# Designing a nanobody against a bacterial CGGC domain-containing protein

The target is a bacterial CGGC domain-containing protein: MVKVGIIRCQQTEDTCPGTSCFVARDHGAAHFQPLGETSVVGFVSCGGCSGRRAVQRAQLLARKGAEVIMLSTCMVRGSYGGTMTCPYIGPMREAIERVTGLPIVNGTH

The starting nanobody, numbered sequentially along its chain: EVQLLESGGGLVQAGDSLRLSCAASGRTSSIKLMGWFRQAPGKEREFVAAIHMRLPTEYYADSVKGRFTISRDNAKNTVYLQMNSLKPEDTAIYYCAASSSFNIRRLKNPNLVDYWGQGTQVTVSS

Folding the sequences together gives this model.
Amino acid sequence: MVKVGIIRCQQTEDTCPGTSCFVARDHGAAHFQPLGETSVVGFVSCGGCSGRRAVQRAQLLARKGAEVIMLSTCMVRGSYGGTMTCPYIGPMREAIERVTGLPIVNGTH
Amino acid sequence: EVQLLESGGGLVQAGDSLRLSCAASGRTSSIKLMGWFRQAPGKEREFVAAIHMRLPTEYYADSVKGRFTISRDNAKNTVYLQMNSLKPEDTAIYYCAASSSFNIRRLKNPNLVDYWGQGTQVTVSS
Repeated sequence: MVKVGIIRCQQTEDTCPGTSCFVARDHGAAHFQPLGETSVVGFVSCGGCSGRRAVQRAQLLARKGAEVIMLSTCMVRGSYGGTMTCPYIGPMREAIERVTGLPIVNGTH
Repeated sequence: EVQLLESGGGLVQAGDSLRLSCAASGRTSSIKLMGWFRQAPGKEREFVAAIHMRLPTEYYADSVKGRFTISRDNAKNTVYLQMNSLKPEDTAIYYCAASSSFNIRRLKNPNLVDYWGQGTQVTVSS
């Protein structure tokens, strides 16, 4: 069972509670499919634009046992209803990989 | 237990290409990362490249970026290292390495590698 930590976009919290991430996880679908059975060790927002807090939160997820960091689809491709993709996703991904050593999955559903 | 068997080493001239293979056998479902190290005479083993066995993520040492490509064939439990534009400084014994961890640090640090192959010699003459 693969332990995953999920980071979602803070900008969409009022319109997206993360339901599709957990539906995809429950069915082993979409970006969860290559991981097989998973256990979610945490589901956190990025903590605001530029992504500095997201890196800190990824480190916390790693300390809590995450083996993979998943960036939610709302960060990668934008949320339902036309929200923009996260402009900091590239630097954020690089920093998370550098400080945790964990692989990044670019999406959830 | 996991066994790793390298093949494809040899003597080539500078500028040539060579492809290494590493076949894994045994309890291969536990392997999350596979990759390559190399050791030149009188030097310590150094990381060359790695690939996740279930995710599309690849890693390369700076000295080989753009020249070497790592790939996998999960049906054969095999990883490949395509080495292009070889230089005399690429001369080394190349070792296959594997880890049961998703964390690349558990592969990049040779003291934390779970499984080693026997090594295959690559010699690049000028």

All structures and outcomes here are a model's predictions, plausible but untested by experiment.

## CDR3 and the target's Gly101 loop

The first variant is p.Asn103Thr + p.Ile104Tyr, in the binder's CDR3. Asn103 hydrogen-bonds to the backbone of target Thr100 and rests against Gly101 and Leu102, while Ile104 makes a backbone-to-backbone hydrogen bond with Gly101. The interface after these mutations is plausibly far less stable. The model finds no reliable placement for the binder. Threonine may be too short to replace asparagine, or tyrosine too bulky this close to the target's main chain.

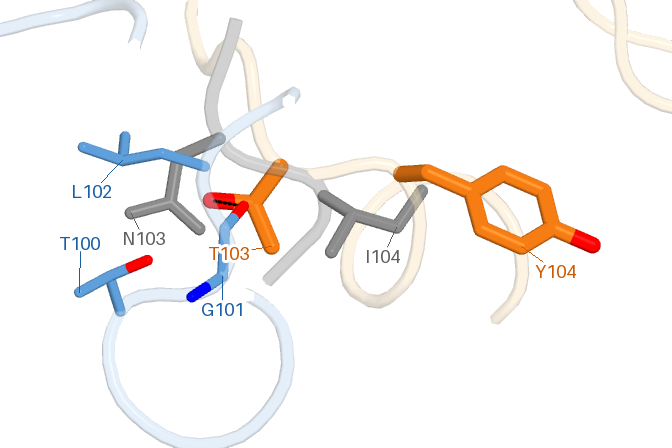
Binder mutations p.Asn103Thr + p.Ile104Tyr beside target Thr100, Gly101 and Leu102, with old side chains gray, new ones orange and target residues blue. These views use one predicted model apiece and draw its polar contacts as dashes; the text goes by what most predictions agree on, which may be fewer bonds.

Next, p.Ile104Met + p.Arg105Glu changes two binder residues that touch target Gly101. Arg105 also hydrogen-bonds to the backbone of Arg98 and Val99, at the end of a target helix. In silico, the pair should sharply lower affinity. No dependable pose emerges. A helix's C-terminal end exposes carbonyl oxygens, which suit arginine and could repel glutamate, although methionine may share the blame.

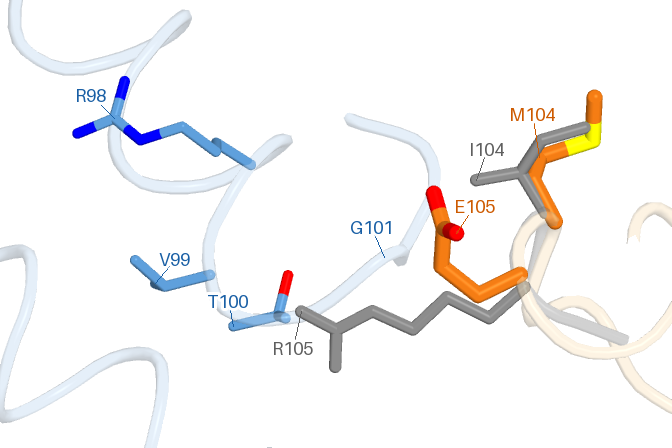
Binder mutations p.Ile104Met + p.Arg105Glu near target Arg98, Val99, Thr100 and Gly101.

The variant p.His52Tyr + p.Arg105Ile replaces that same arginine along with His52, a CDR2 residue lying against target Pro103. The predicted effect on binding appears neutral, and the starting design remains the parent sequence. Tyr52 still meets Pro103. Ile105 keeps the Gly101 contact without the hydrogen bonds, and binder Leu55 loses touch with target Val105. Arginine's hydrogen bonds therefore seem dispensable, at least alongside Tyr52.

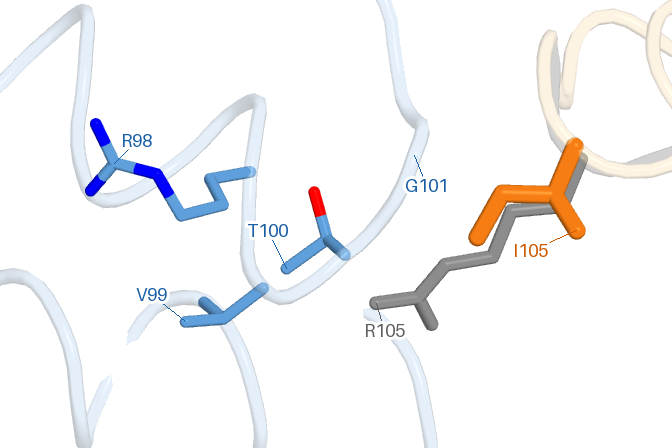
Binder mutation p.Arg105Ile near target Arg98, Val99, Thr100 and Gly101.

In p.Phe102Trp + p.Arg105His, the arginine changes together with binder Phe102, whose ring sits among target Val2, Glu67, Val68 and Pro103. This binder is predicted to bind about as strongly as before, so neither mutation is kept. Trp102 retains those neighbors and reaches Leu35 too. His105 touches Gly101 and bonds to the Arg98 backbone, though not to Val99. The largely hydrophobic patch apparently has room for a bigger aromatic ring.

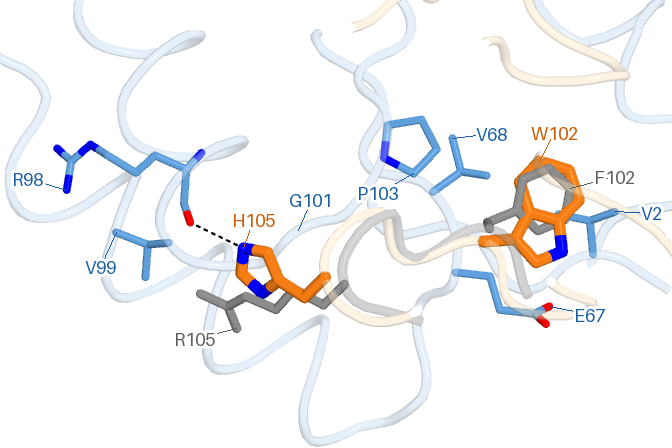
Binder mutations p.Phe102Trp + p.Arg105His with target Val2, Glu67, Val68, Arg98, Val99, Gly101 and Pro103.

## Both loops around target Pro103

The pair p.His52Leu + p.Met53Arg lies wholly in CDR2, where His52 touches target Pro103 and Met53 has no lasting target contact. The resulting interface is plausibly more stable, and this variant becomes the parent sequence. Leu52 lies against Pro103, while Arg53 makes no regular contact either. Leucine may suit proline's nonpolar ring better than histidine does, but the contacts are unchanged and neither mutation is tested alone.

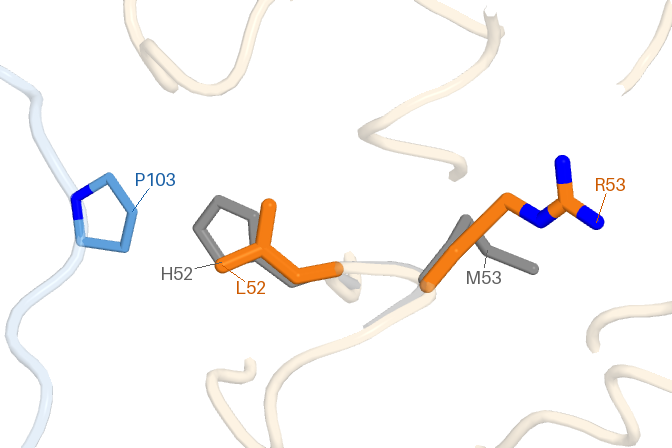
Binder mutations p.His52Leu + p.Met53Arg, with target Pro103.

With p.Thr57Ser + p.Arg105Gly, both side chains shrink. Binder Thr57 only grazes target Glu97, Pro103 and Ile104, whereas Arg105 bonds to the helix end. The model says these mutations should greatly lower affinity, and it cannot settle on a bound arrangement. Since isoleucine and histidine were tolerated at 105, the trouble may be lost bulk or glycine's extra flexibility. A contribution from Ser57 remains possible.

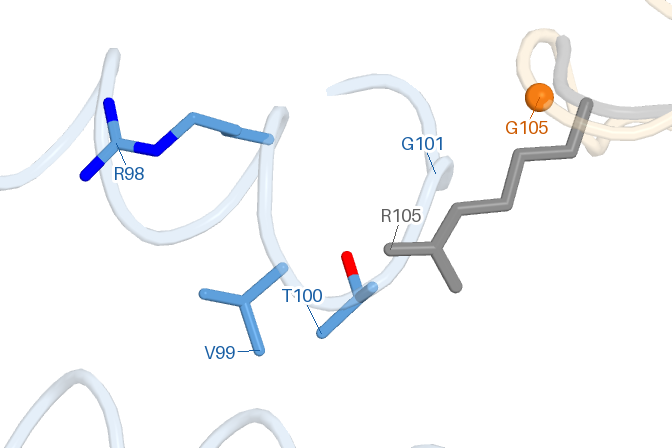
Binder mutation p.Arg105Gly near target Arg98, Val99, Thr100 and Gly101.

The variant p.Asn103Val + p.Arg105Ser alters the binder residues that hydrogen-bond to target Thr100 and to Arg98 and Val99, respectively. It appears to compromise predicted binding severely. The binder's position becomes uncertain. Valine has no side-chain group for hydrogen bonding, and serine offers little surface to cover Gly101, so either could loosen CDR3's hold.

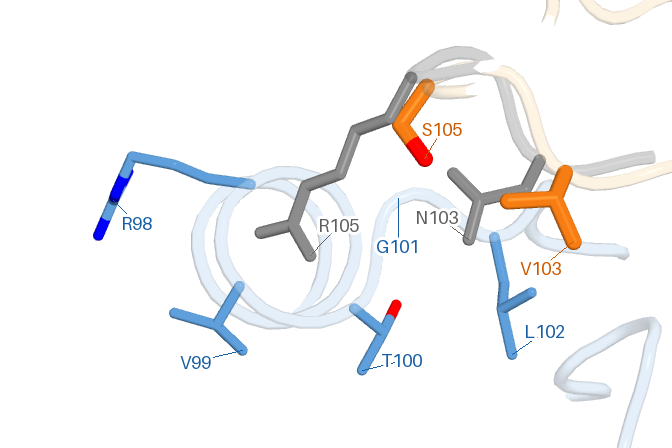
Binder mutations p.Asn103Val + p.Arg105Ser along the target stretch from Arg98 to Leu102.

Two conservative swaps make up p.Leu55Ile + p.Phe102Leu. Binder Leu55 nestles against target Leu35, Val68, Pro103 and Val105, and Phe102 shares Val68 and Pro103 with it. After the swaps, the binder is expected to bind much more weakly. No trustworthy complex is found. Both replacements are hydrophobic, which suggests that shape matters too: isoleucine branches nearer the backbone, and leucine lacks a broad, flat ring.

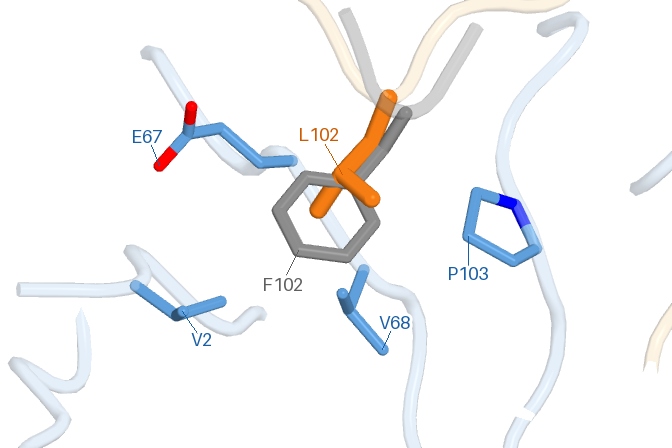
Binder mutation p.Phe102Leu with target Val2, Glu67, Val68 and Pro103.

The variant p.Arg54Lys + p.Leu55Asn + p.Phe102Tyr changes those same hydrophobic residues plus binder Arg54, which in this parent just brushes target Val2, Pro34 and Leu35. The interface is plausibly much less stable. Again the model cannot place the binder with confidence. Burying asparagine's amide or tyrosine's hydroxyl among nonpolar side chains could be costly, though the individual effects cannot be separated.

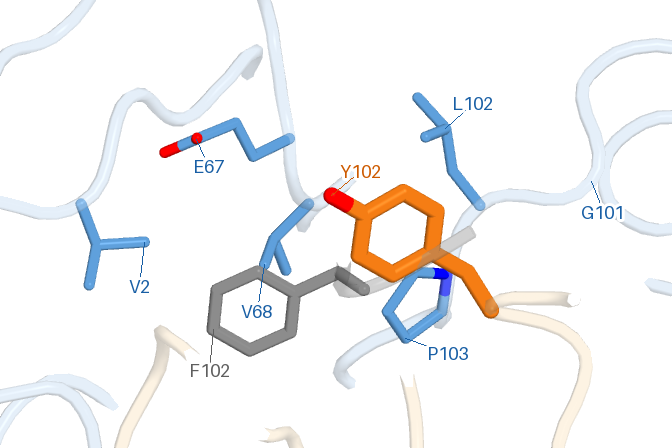
Binder mutation p.Phe102Tyr with target Val2, Glu67, Val68, Gly101, Leu102 and Pro103.

In p.Tyr59His + p.Asn103Gln, binder Tyr59 gives up a glancing contact with target Pro103, and the asparagine bonded to the Thr100 backbone is replaced. Computationally, this should lower affinity by a wide margin. There is no convincing pose to inspect. Glutamine keeps the amide but adds a methylene, so the hydrogen bond may need asparagine's exact reach, assuming His59 is not the cause.

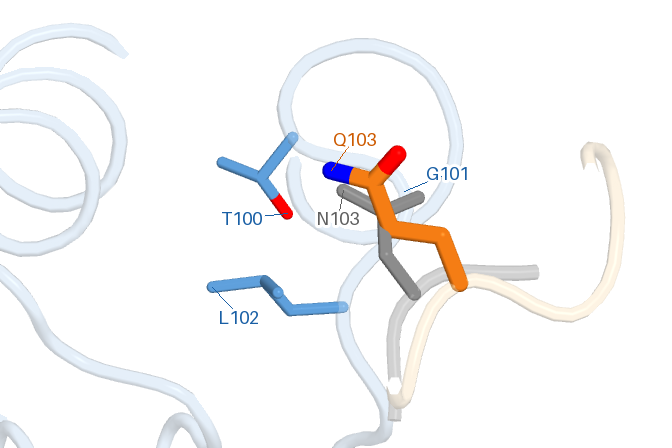
Binder mutation p.Asn103Gln beside target Thr100, Gly101 and Leu102.

The variant p.Arg54Val + p.Phe102Leu + p.Arg105Ile spans the site: binder Arg54 skims the target near Leu35, Phe102 covers the hydrophobic patch, and Arg105 meets the helix end. In the model it appears to compromise binding, though less drastically, and the parent sequence stays. Val54 only brushes Pro34, and Ile105 keeps just Gly101. Leu102 holds Glu67 and Pro103 but misses Val2 and Val68. As Ile105 was tolerated earlier, this underfilled patch is a likely cause.

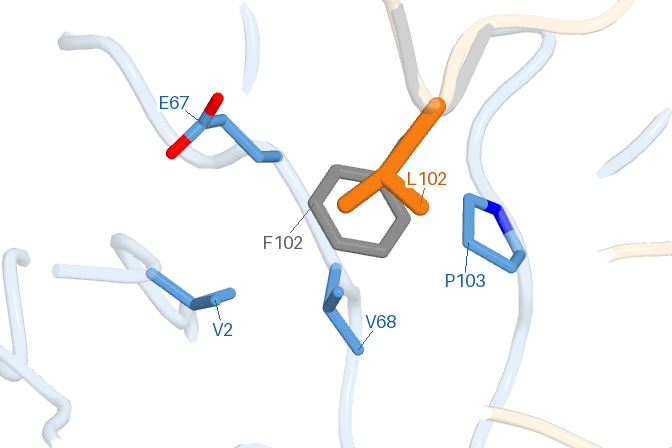
Binder mutation p.Phe102Leu, from the triple variant, with target Val2, Glu67, Val68 and Pro103.

## The helix end and the CDR2 rim

Next comes p.Glu58Arg + p.Arg105Tyr. Binder Glu58 has no persistent target contact, while Arg105 touches Gly101 and bonds to the Arg98 and Val99 backbone. This binder is predicted to bind more strongly, and both mutations enter the parent sequence. Tyr105 keeps the Arg98 hydrogen bond and lies against Arg98 as well as Gly101, so it may usefully combine a broad ring with a polar tip. Arg58 stays off the target, but its charge reversal could also contribute.

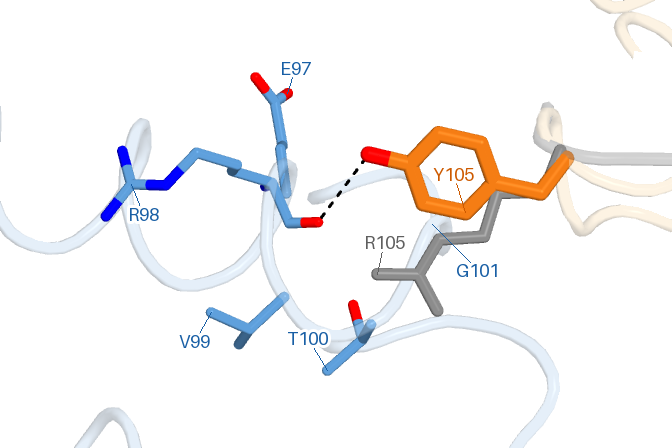
Binder mutation p.Arg105Tyr along the target stretch from Glu97 to Gly101.

The variant p.Arg54Leu + p.Ser100Leu + p.Asp114Asn follows. In the current parent, binder Arg54 hydrogen-bonds to the backbone of target Leu35, and Ser100 and Asp114 in CDR3 make no sustained target contact. The interface is plausibly more stable, and all three mutations are carried forward. Leu54 loses the hydrogen bond and merely grazes Val2, Pro34 and Leu35, while Leu100 and Asn114 remain out of steady contact. The contacts do not explain the gain, which might come from the loops' own conformation.

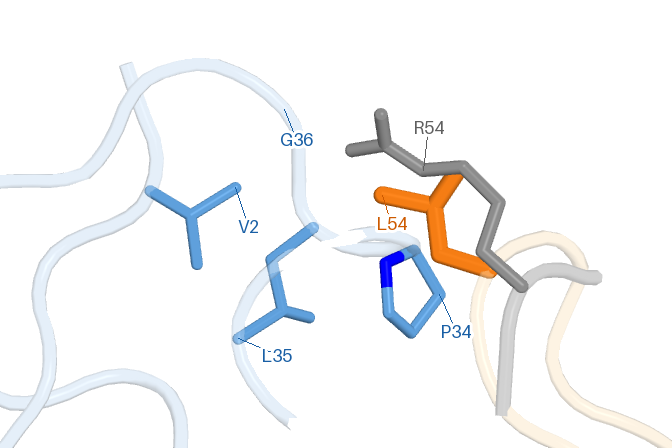
Binder mutation p.Arg54Leu near target Val2, Pro34, Leu35 and Gly36.

With p.Thr57Phe + p.Phe102Met, one ring is added and another removed. Binder Thr57 lightly touches target Pro103, and Phe102 contacts Val2, Glu67, Val68 and Pro103. In silico, the exchange should lower affinity substantially. Phe57 presses against target Pro103 and Ile104, binder Lys32 gains a salt bridge to Glu67, and Leu55 reaches Pro34. Met102, however, loses Val2. The extra contacts evidently do not compensate, perhaps because methionine fills the patch poorly or Phe57 shifts the fit.

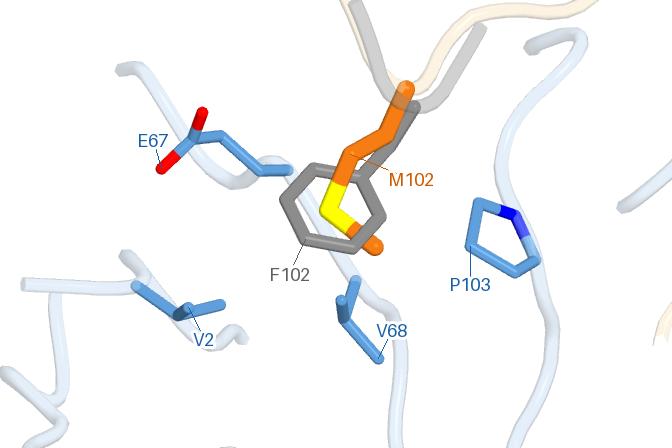
Binder mutation p.Phe102Met with target Val2, Glu67, Val68 and Pro103.

The variant p.Thr57Phe + p.Tyr105Phe pairs the same change beside target Pro103 with one at binder Tyr105, which now lies against Arg98, Thr100 and Gly101 and bonds to the Arg98 backbone. It appears to compromise modelled binding badly. Phe57 again meets target Pro103 and Ile104, while Phe105 keeps Thr100 and Gly101 but loses Arg98 entirely. The missing hydroxyl may matter. Yet Ile105 was tolerated without that bond, so Phe57, common to this variant and the previous one, is also suspect.

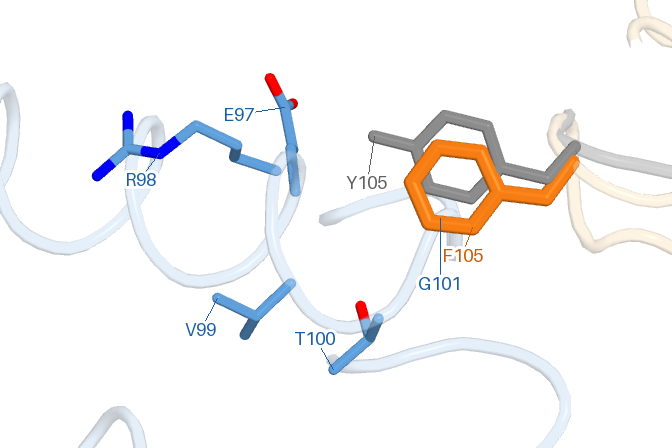
Binder mutation p.Tyr105Phe along the target stretch from Glu97 to Gly101.

## Across the site, from target Leu35 to Gly101

In p.Leu54Ile + p.Asn103Arg + p.Ile104Val, binder Leu54 has only slight contact around target Leu35, whereas Asn103 and Ile104 hydrogen-bond to the backbone of Thr100 and Gly101. The variant is expected to bind far more weakly. Its docking is unresolved. Valine could in principle keep a main-chain hydrogen bond, so the likelier culprit is a long, charged arginine in asparagine's place.

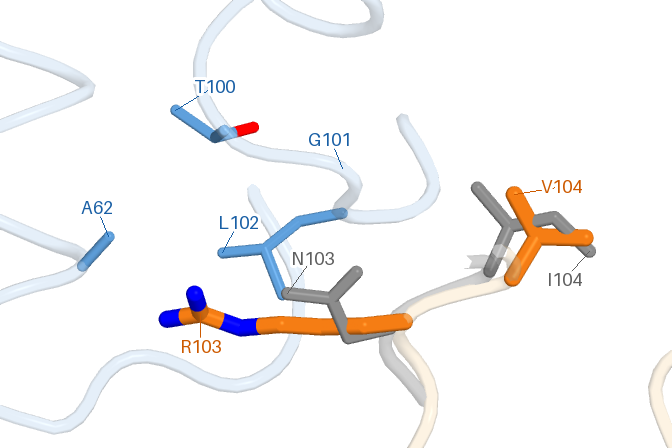
Binder mutations p.Asn103Arg + p.Ile104Val with target Ala62, Thr100, Gly101 and Leu102.

The variant p.Leu55Lys + p.Tyr59Trp + p.Tyr105Ser changes binder Leu55 on the hydrophobic patch, Tyr59 at the fringe of target Pro103, and Tyr105 at the helix end. The interface is plausibly far less stable. The model offers no credible pose. Lysine would bring a charge among target Leu35, Val68 and Val105, and serine would remove the ring covering Gly101. The role of Trp59 is unknown.

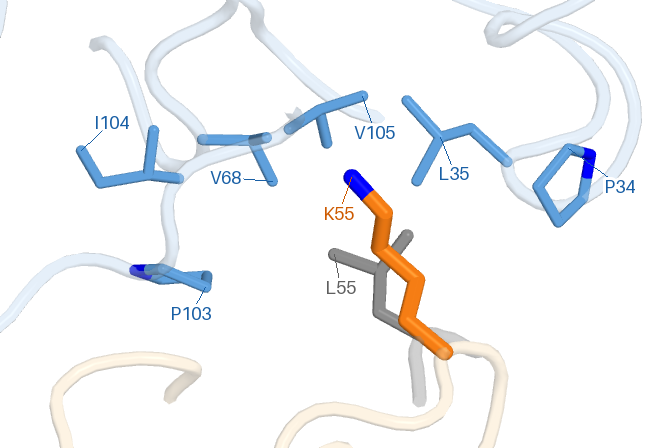
Binder mutation p.Leu55Lys, laid onto the parent's pose, with target Pro34, Leu35, Val68, Pro103, Ile104 and Val105.

The variant p.Leu52Tyr + p.Phe102Leu + p.Tyr105Leu replaces binder Leu52 against target Pro103, Phe102 on the hydrophobic patch, and Tyr105 against Arg98, Thr100 and Gly101. By prediction, it should lower affinity greatly. Tyr52 still touches Pro103, but Leu102 again misses Val2 and Val68, Leu105 keeps only Gly101, and binder Leu55 loses Val68. Removing both CDR3 rings probably leaves too little surface against the target.

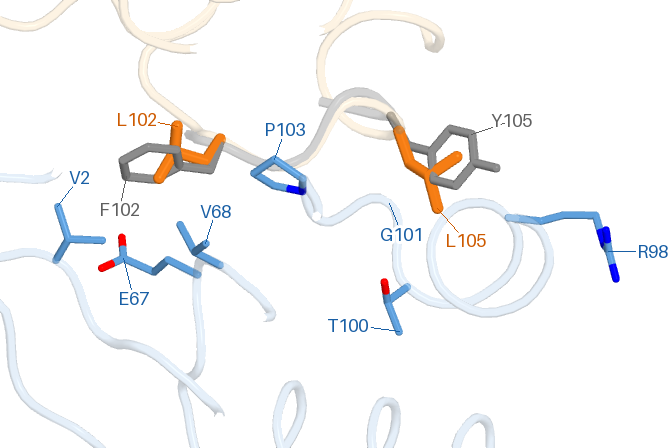
Binder mutations p.Phe102Leu + p.Tyr105Leu with target Val2, Glu67, Val68, Arg98, Thr100, Gly101 and Pro103.

## What this target wants

The best design carries p.His52Leu + p.Met53Arg + p.Arg54Leu + p.Glu58Arg + p.Ser100Leu + p.Arg105Tyr + p.Asp114Asn. It is predicted to bind far better than the starting nanobody, with a confidently modelled interface.

Its sequence is: EVQLLESGGGLVQAGDSLRLSCAASGRTSSIKLMGWFRQAPGKEREFVAAILRLLPTRYYADSVKGRFTISRDNAKNTVYLQMNSLKPEDTAIYYCAASLSFNIYRLKNPNLVNYWGQGTQVTVSS

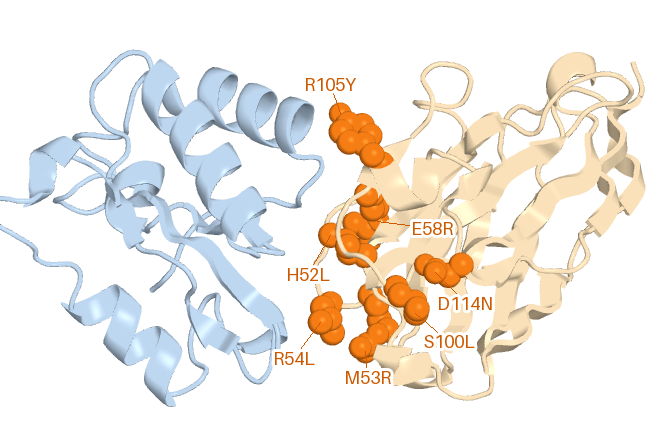
The final complex, with the target pale blue, the binder pale orange and side chains that differ from the start as orange spheres.

The predictions favor close hydrophobic cover around target Pro103. Binder Leu52 rests on the proline, Leu55 extends to Leu35, Val68 and Val105, and Phe102 spans Val2, Glu67 and Val68. Position 102 seems to need a large, mostly nonpolar ring: tryptophan is tolerated, while variants with leucine, methionine or tyrosine all fare worse.

Along the target's helix end and following loop, the predictions favor recognition of the main chain. Binder Asn103 bonds to Thr100 and Ile104 to Gly101, and every variant altering either loses its pose. Position 105 is more permissive but seems to need bulk, and the best design uses tyrosine to both cover and hydrogen-bond Arg98.

The predictions argue against replacing binder Leu55, especially with a polar residue, against glycine, serine or glutamate at 105, and against phenylalanine at 57. Because mutations always come in groups here, these preferences are inferences from recurring patterns. Each predicted gain keeps Leu55, Phe102, Asn103 and Ile104 intact and changes the residues around them.